# Designing a minibinder for a bacterial guanylate cyclase domain-containing protein

Target sequence: MESLTKLYGVSLIISEKVLDNLSHPEQYQIRFLDRVVVKGKKQPISIFEVLDGETDAVREMKLQTQLDFARGIEHYLHHELRAAKICFYQVLAVNPEDKTAALYLERVNHLIEKGVPENWSGAWTLTQKGGYNNVRSSLCGCRTAG

Starting binder: QTRKERYRKEIERKKAQAERDYNKYKKRYEATGDELDKKRMEILTELYDVYKKALDNDDEDEMRELLLN

Backbone model:
């Protein structure tokens, strides 16, 4: 079952639980990947990549784009889809082979086109062989009035 | 409105930056043949087009959202 590493295009994935149990997590270079609902579970889990397993060139590009990637994730979770789109383009302009950023850009474009589902949590349900479904959320109020 | 005019100017600046970055990678690709730089050019073309479409739409809320950071 290496489908998650292939889906995100990364070498090593750890769960939030594993991350929380590391004695010295500061020794590793870690990037948040996604919050996902896996088969047989109802609650989303957060997953992270460990950059230390990448080649130097790939690791350098991911570190260079870390801030833009993190800001893209933050905008995505706050339903600021156009801002997220810009951030993920900025990541890909440096590292065009970042499959995770590409997946987020695809999701953002889909959500802009189709609209954000009511009560969407930002979590993504993994389907068989890497398909996507939106996960409903209990998030209230996304209306803005200037 | 003055606010929309400020957003337009900032979007124009970001579009111009995407064009400059495109030209940087174009020169590098021509000098080195690095196919990664060609992919960077393709991404920057898409980014340029996002800003251009926002200017064509001239929608204040769309432009404000693109400028969030």
């Amino acid at each position: 079952m290496e489908s998650l590493t292939k889906l995100y295009g990364v070498s090593l994935i750890i769960s939030e639980k594993v991350l929380d149990n590391l004695s010295h997590p500061e020794q590793y270079q870690i990037r948040f990947l996604d919050r996902v609902v896996v088969k047989g579970k109802k609650q989303p889990i957060s997953i992270f990549e460990v950059l230390d397993g990448e080649t130097d060139a790939v690791r350098e590009m991911k570190l260079q784009t870390q801030l833009d990637f993190a800001r893209g994730i933050e905008h995505y979770l706050h339903h600021e889809l156009r801002a997220a789109k810009i951030c993920f383009y900025q990541v890909l302009a440096v590292n065009p082979e970042d499959k995770t950023a590409a997946l987020y850009l695809e999701r953002v474009n889909h959500l802009i086109e189709k609209g954000v589902p009511e009560n969407w949590s930002g979590a993504w349900t993994l389907t068989q062989k890497g398909g996507y479904n939106n996960v409903r959320s209990s998030l209230c109020g996304c209306r803005t009035a200037g | 409105q003055t606010r929309k005019e400020r957003y337009r100017k900032e979007i124009e600046r970001k579009k111009a930056q995407a064009e400059r970055d495109y030209n940087k990678y174009k020169k590098r690709y021509e000098a080195t043949g690095d196919e990664l730089d060609k992919k960077r050019m393709e991404i920057l073309t898409e980014l340029y087009d996002v800003y251009k479409k926002a200017l064509d739409n001239d929608d204040e809320d769309e432009m404000r959202e693109l400028l969030l950071n």

Every structure and binding outcome here is a computed prediction, not a measurement.

## 1. Valine 50 to threonine

Problem: Is the binder with valine 50 mutated to threonine predicted to outperform the starting design?

Solution: No, it underperforms in the prediction. Val50, in the binder's second helix, rests against the target's Tyr89. Threonine only grazes the target's Lys85, Ile86 and Tyr89, and the binder's Glu46 loses its hydrogen bond to Tyr89. A hydroxyl in place of a methyl probably suits this nonpolar contact poorly. Valine stays.

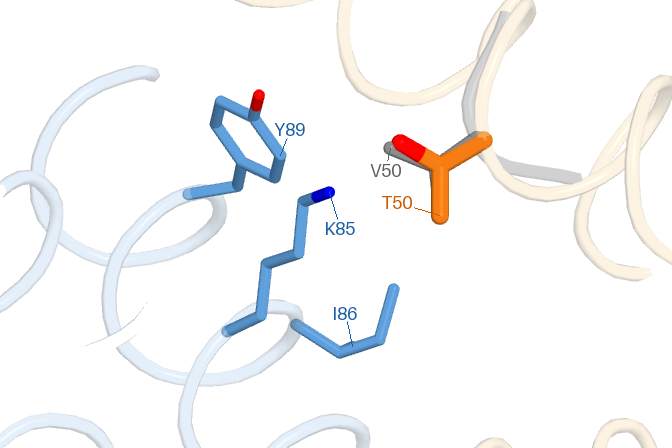
Valine 50 to threonine beside the target's Lys85, Ile86 and Tyr89, with the old side chain gray, the new one orange and target residues blue. The close-ups each come from a single predicted structure, whose polar contacts are dashed; the text goes by what most predictions agree on, which may be fewer bonds.

## 2. Arginine 40 to glycine

Problem: What happens to predicted affinity when arginine 40 becomes glycine?

Solution: It falls sharply. Arg40, in the binder's second helix, hydrogen-bonds to the backbone of the target's Val94 and lies against its Pro96. The variant cannot be placed reliably on the target. Glycine has no side chain to make either contact and may also loosen the helix, so Arg40 remains.

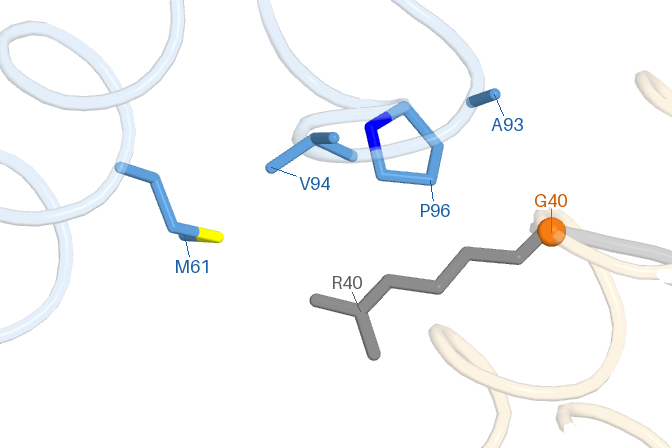
Arginine 40 to glycine, overlaid on the earlier pose, with the target's Met61, Ala93, Val94 and Pro96.

## 3. Glutamate 62 to arginine

Problem: Would mutating glutamate 62 to arginine likely compromise the binder's hold?

Solution: Yes, the predicted hold is far weaker. Glu62, in the binder's third helix, sits against the target's Arg82, and the variant has no convincing bound arrangement. Trading a negative charge for a positive one beside an arginine plausibly turns attraction into repulsion. The mutation is dropped.

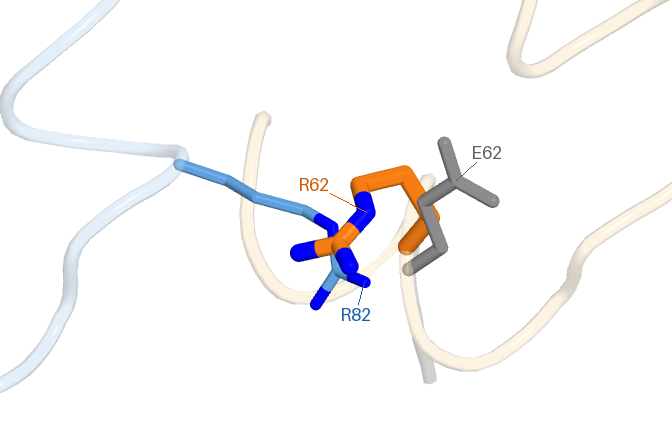
Glutamate 62 to arginine, superimposed on the earlier pose, by the target's Arg82.

## 4. Glutamate 62 to methionine

Problem: Does mutating glutamate 62 to methionine give better predicted binding than the starting design?

Solution: No, predicted binding is much worse, and the binder's placement is again uncertain. Methionine is uncharged, so repulsion from the target's Arg82 cannot explain both results. Glutamate's negative charge itself seems to matter, even though no salt bridge is modelled for it. Glu62 stays.

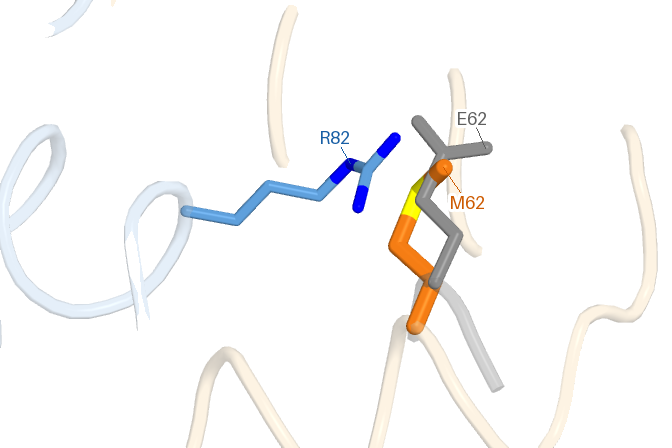
Glutamate 62 to methionine next to the target's Arg82.

## 5. Leucine 47 to isoleucine

Problem: How does predicted affinity respond when leucine 47 becomes isoleucine?

Solution: It drops steeply. Leu47, in the binder's second helix, presses on the target's Tyr89, while the variant yields no trustworthy complex. The two side chains are equal in size, which points to shape: isoleucine branches close to the backbone and may fit badly against the ring. Leucine is kept.

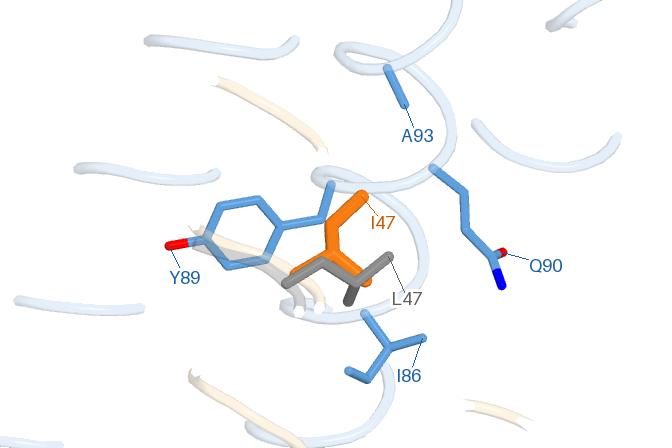
Leucine 47 to isoleucine, laid over the earlier pose, with the target's Ile86, Tyr89, Gln90 and Ala93.

## 6. Leucine 36 to methionine

Problem: Is mutating leucine 36 to methionine likely to weaken the binder's grip?

Solution: Unlikely; the grip is predicted to tighten. Leu36, in the binder's second helix, touches only the target's Glu97. Methionine keeps that contact and also reaches the target's Met61 and Pro96, probably because its longer, flexible chain can spread over their nonpolar surfaces. This variant becomes the best design so far.

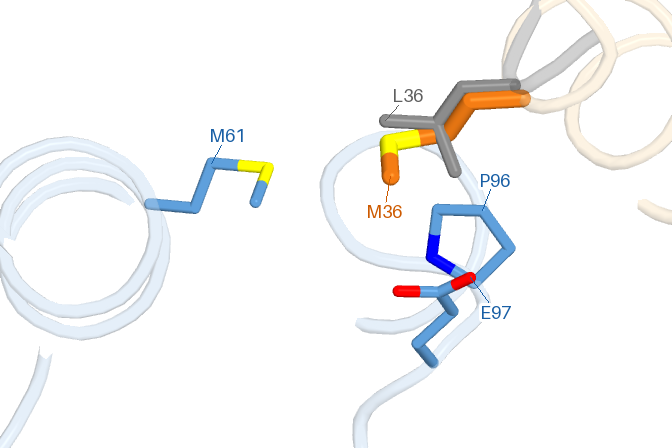
Leucine 36 to methionine among the target's Met61, Pro96 and Glu97.

## 7. Leucine 47 to methionine

Problem: With leucine 47 mutated to methionine, is the binder predicted to beat the best design so far?

Solution: No, their predicted binding is about the same. Methionine lies on the target's Tyr89 as leucine does, while the binder's Val50 shifts from Tyr89 to the target's Ile86. A pliable nonpolar chain appears to be tolerated here, but brings no advantage. Leu47 remains.

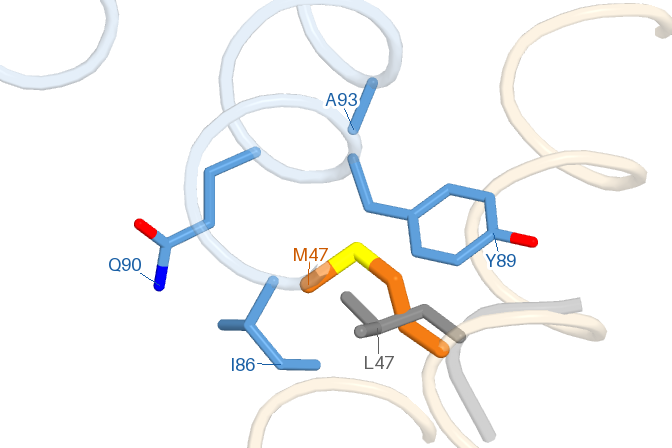
Leucine 47 to methionine with the target's Ile86, Tyr89, Gln90 and Ala93.

## 8. Arginine 40 to isoleucine

Problem: What becomes of predicted affinity when arginine 40 is mutated to isoleucine?

Solution: It falls a long way, and no dependable docked position emerges. Isoleucine offers nonpolar surface that might meet the target's Pro96, but its side chain cannot hydrogen-bond to the target's Val94 backbone. Together with the glycine round, this suggests that arginine's reach and polar tip are what count. Arg40 stays.

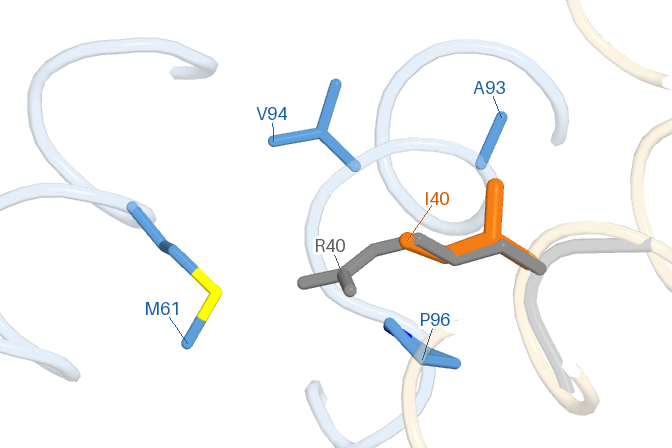
Arginine 40 to isoleucine, set onto the earlier pose, near the target's Met61, Ala93, Val94 and Pro96.

## 9. Isoleucine 43 to valine

Problem: Would mutating isoleucine 43 to valine be expected to loosen the binder's hold?

Solution: No, the modelled hold tightens. In the binder's second helix, both side chains nestle against the target's Leu92 and Ala93, and the variant even loses a backbone hydrogen bond from the binder's Asn69 to the target's His75. The contacts do not explain the gain, though the smaller residue may seat more easily. Val43 joins Met36 in the best design so far.

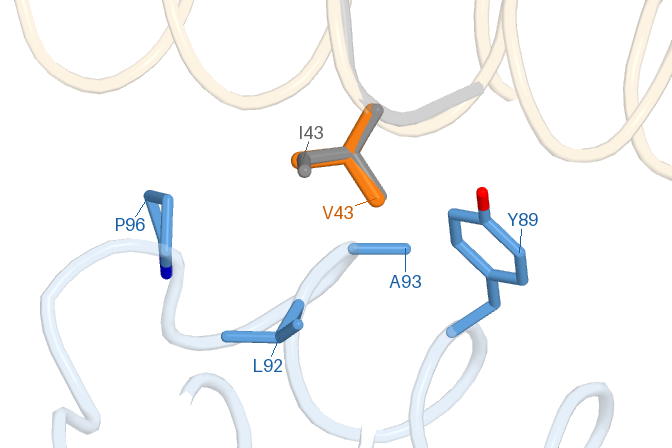
Isoleucine 43 to valine facing the target's Tyr89, Leu92, Ala93 and Pro96.

## 10. Leucine 47 to methionine, alongside Val43

Problem: Now that the binder carries Val43, is mutating leucine 47 to methionine predicted to outperform the best design so far?

Solution: No, it is predicted to underperform badly. Methionine keeps leucine's contact with the target's Tyr89 and adds Gln90. The binder's Met36, Val43 and Val50 gain contacts with the target's Met61, Tyr89 and Ile86, respectively, but the binder's Glu46 loses its hydrogen bond to Tyr89.

The same mutation is neutral in round 7, with Ile43 present. Positions 43 and 47 are a helical turn apart, so their fit is probably interdependent. Leucine is retained.

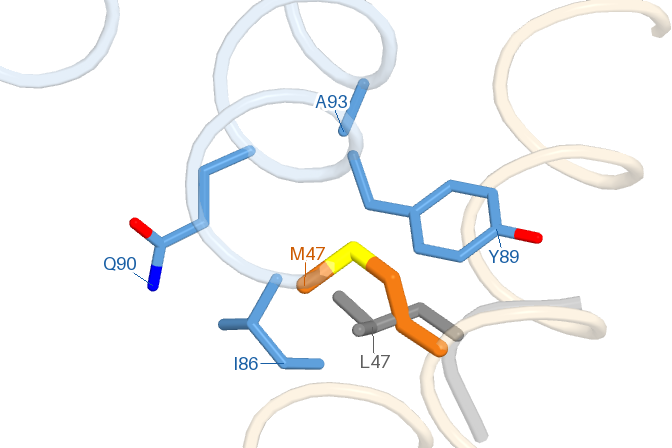
Leucine 47 to methionine shown against the target's Ile86, Tyr89, Gln90 and Ala93.

## 11. Lysine 39 to glutamine

Problem: What happens to computed affinity when lysine 39 becomes glutamine?

Solution: It declines sharply. Lys39, in the binder's second helix, leans on the target's Pro96 and forms a salt bridge with its Glu97. The variant finds no reliable position on the target. Glutamine is polar but neutral, so the missing charge pair is the likely cause. Lys39 stays.

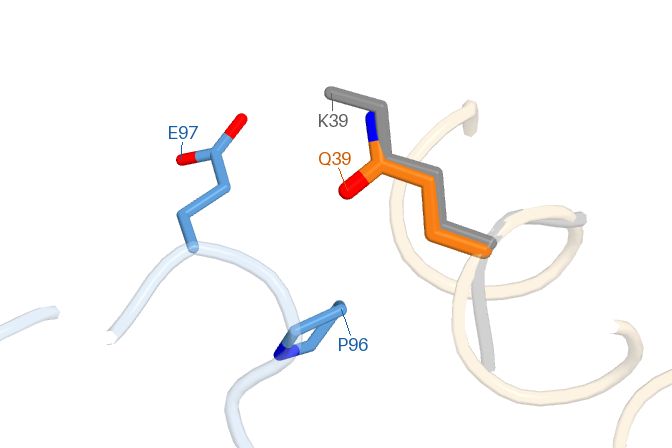
Lysine 39 to glutamine, overlaid on the earlier pose, with the target's Pro96 and Glu97.

## 12. Leucine 44 to phenylalanine

Problem: Would mutating leucine 44 to phenylalanine likely compromise the binder's grip?

Solution: Yes, the predicted grip is much weaker. Both residues touch the target's Ala93 from the binder's second helix. The binder's Arg40 gains a hydrogen bond to the Ala93 backbone, and its Met36 and Val43 pick up the target's Met61 and Tyr89. These additions leave the decline unexplained, although the ring may be too bulky. Leu44 remains.

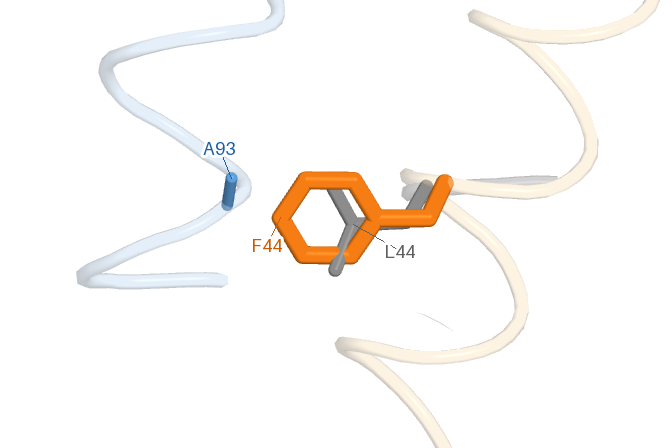
Leucine 44 to phenylalanine beside the target's Ala93.

## 13. Aspartate 21 to arginine

Problem: Does mutating aspartate 21 to arginine improve predicted binding over the best design so far?

Solution: Yes, the variant outperforms it in the model. Asp21, in the binder's first helix, has no lasting contact with the target. Arginine forms a hydrogen bond with the target's Gln90, its length presumably spanning a gap that aspartate cannot. Arg21 is carried forward with Met36 and Val43.

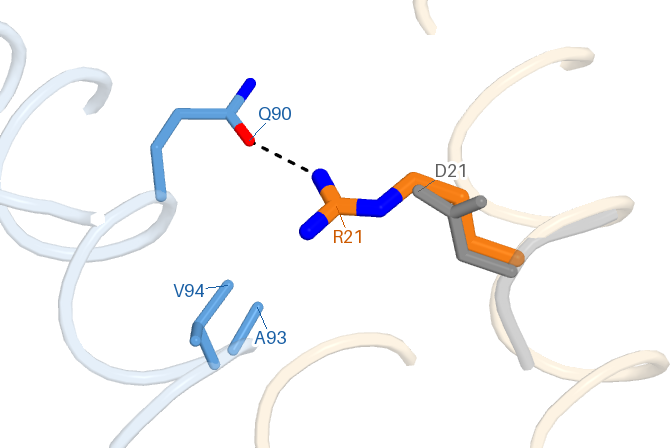
Aspartate 21 to arginine with the target's Gln90, Ala93 and Val94.

## 14. Leucine 66 to aspartate

Problem: Which way does predicted affinity go when leucine 66 becomes aspartate?

Solution: It falls heavily. Leu66, in the binder's third helix, covers the target's Arg82 and Ile86, whereas aspartate only brushes Arg82. The binder's Leu68 leaves the target's Ala83, and its Glu46 no longer hydrogen-bonds to the target's Tyr89. New contacts from the binder's Val43 to Tyr89, and from its Leu47 and Val50 to Ile86, do not compensate. This spot seems to need nonpolar bulk more than a charge opposite to Arg82. Leu66 stays.

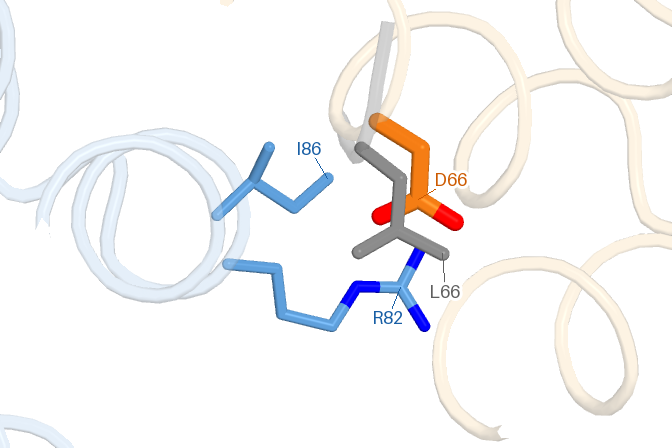
Leucine 66 to aspartate by the target's Arg82 and Ile86.

## 15. Methionine 36 to alanine

Problem: Is mutating methionine 36 to alanine likely to weaken the binder's hold?

Solution: Yes, the computed hold weakens greatly. In the best design so far, Met36 lies across the target's Pro96 and Glu97. Alanine, apparently too short, just skims Pro96. The binder's Val43, Leu47 and Val50 gain the same contacts as in the previous round, and its Glu46 again loses the hydrogen bond to the target's Tyr89. Methionine is kept.

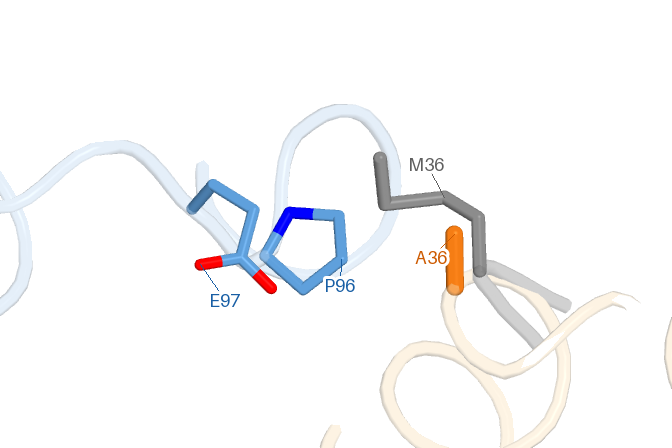
Methionine 36 to alanine near the target's Pro96 and Glu97.

## 16. Methionine 36 to asparagine

Problem: Is the binder with methionine 36 mutated to asparagine predicted to outperform the best design so far?

Solution: No, its predicted binding is far poorer. Asparagine still meets the target's Pro96 and Glu97, while the binder's Val43 gains the target's Tyr89 and its Leu47 and Val50 gain Ile86. The contacts alone do not account for the loss, but a short polar amide is probably a poor partner for the proline ring. Met36 remains.

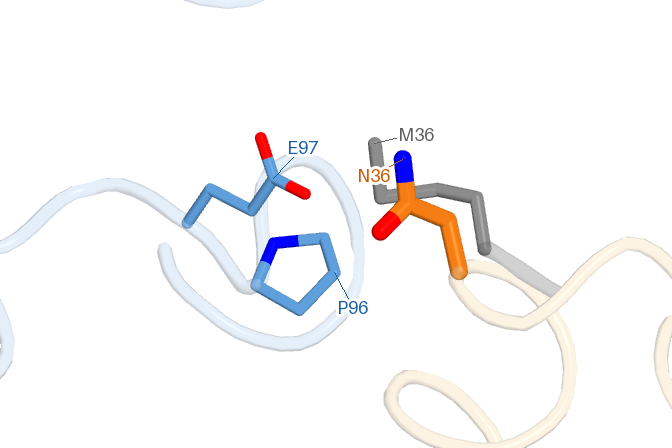
Methionine 36 to asparagine against the target's Pro96 and Glu97.

## 17. Methionine 36 to lysine

Problem: What happens to predicted affinity when methionine 36 becomes lysine?

Solution: It drops sharply. Methionine's contacts give way to glancing ones with the target's Met61, Pro96 and Glu97, with no salt bridge, although the binder's Val43 gains the target's Tyr89. Lysine has the length but carries a charge. Comparing leucine, alanine, asparagine and lysine with methionine suggests that this position needs both reach and nonpolar character. Met36 stays.

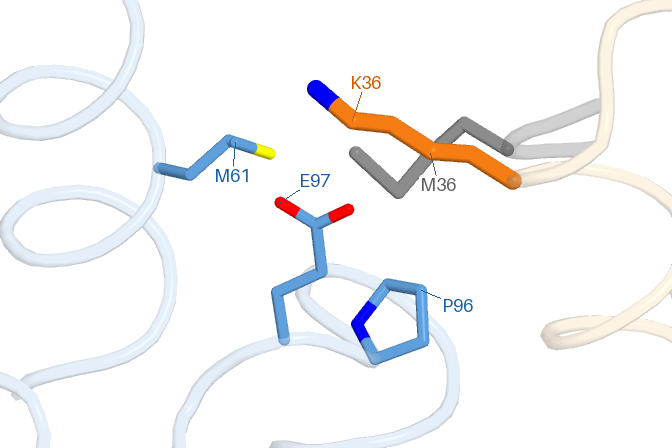
Methionine 36 to lysine with the target's Met61, Pro96 and Glu97.

## What this target wants from a binder

The best design overall combines leucine 36 to methionine, isoleucine 43 to valine and aspartate 21 to arginine. It is predicted to bind far better than the starting design, with a confidently modelled interface.

Final binder: QTRKERYRKEIERKKAQAERRYNKYKKRYEATGDEMDKKRMEVLTELYDVYKKALDNDDEDEMRELLLN

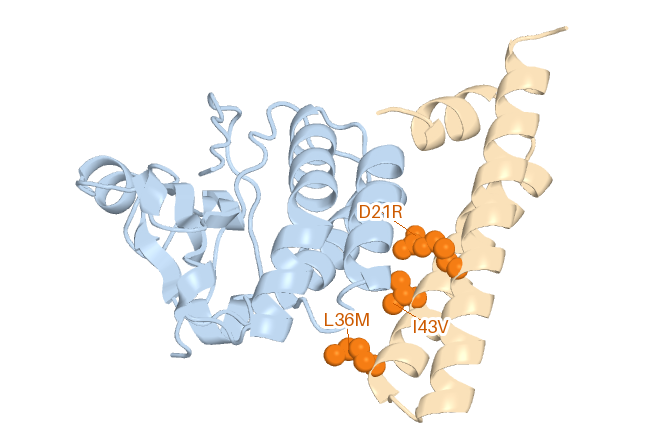
The final complex, with the target pale blue, the binder pale orange and side chains that differ from the start as orange spheres.

The predictions favor a nonpolar face on the binder's second helix: Met36 over the target's Pro96 and Glu97, a compact Val43 on Leu92 and Ala93, Leu44 on Ala93, and Leu47 and Val50 on Tyr89. From the third helix, Leu66 covers the target's Arg82 and Ile86.

Around this face they favor well-matched polar groups: the binder's Arg21 reaching the target's Gln90, Lys39 pairing with Glu97, Arg40 bonding to the Val94 backbone, and an acidic Glu62 beside Arg82. The binder's Glu46, Tyr51, Glu65 and Leu68 also contribute contacts, notably Glu46's hydrogen bond to the target's Tyr89 and Glu65's salt bridge to its Arg82, but none of them is tested by mutation.

In the binder, the predictions argue against short or polar residues at 36, polar replacements at 50 and 66, an aromatic ring at 44, and removing the charged side chains at 39, 40 and 62. At 47 they disfavor isoleucine, and methionine too once Val43 is present. They favor side chains whose shape and chemistry fit the site over those that simply add contacts.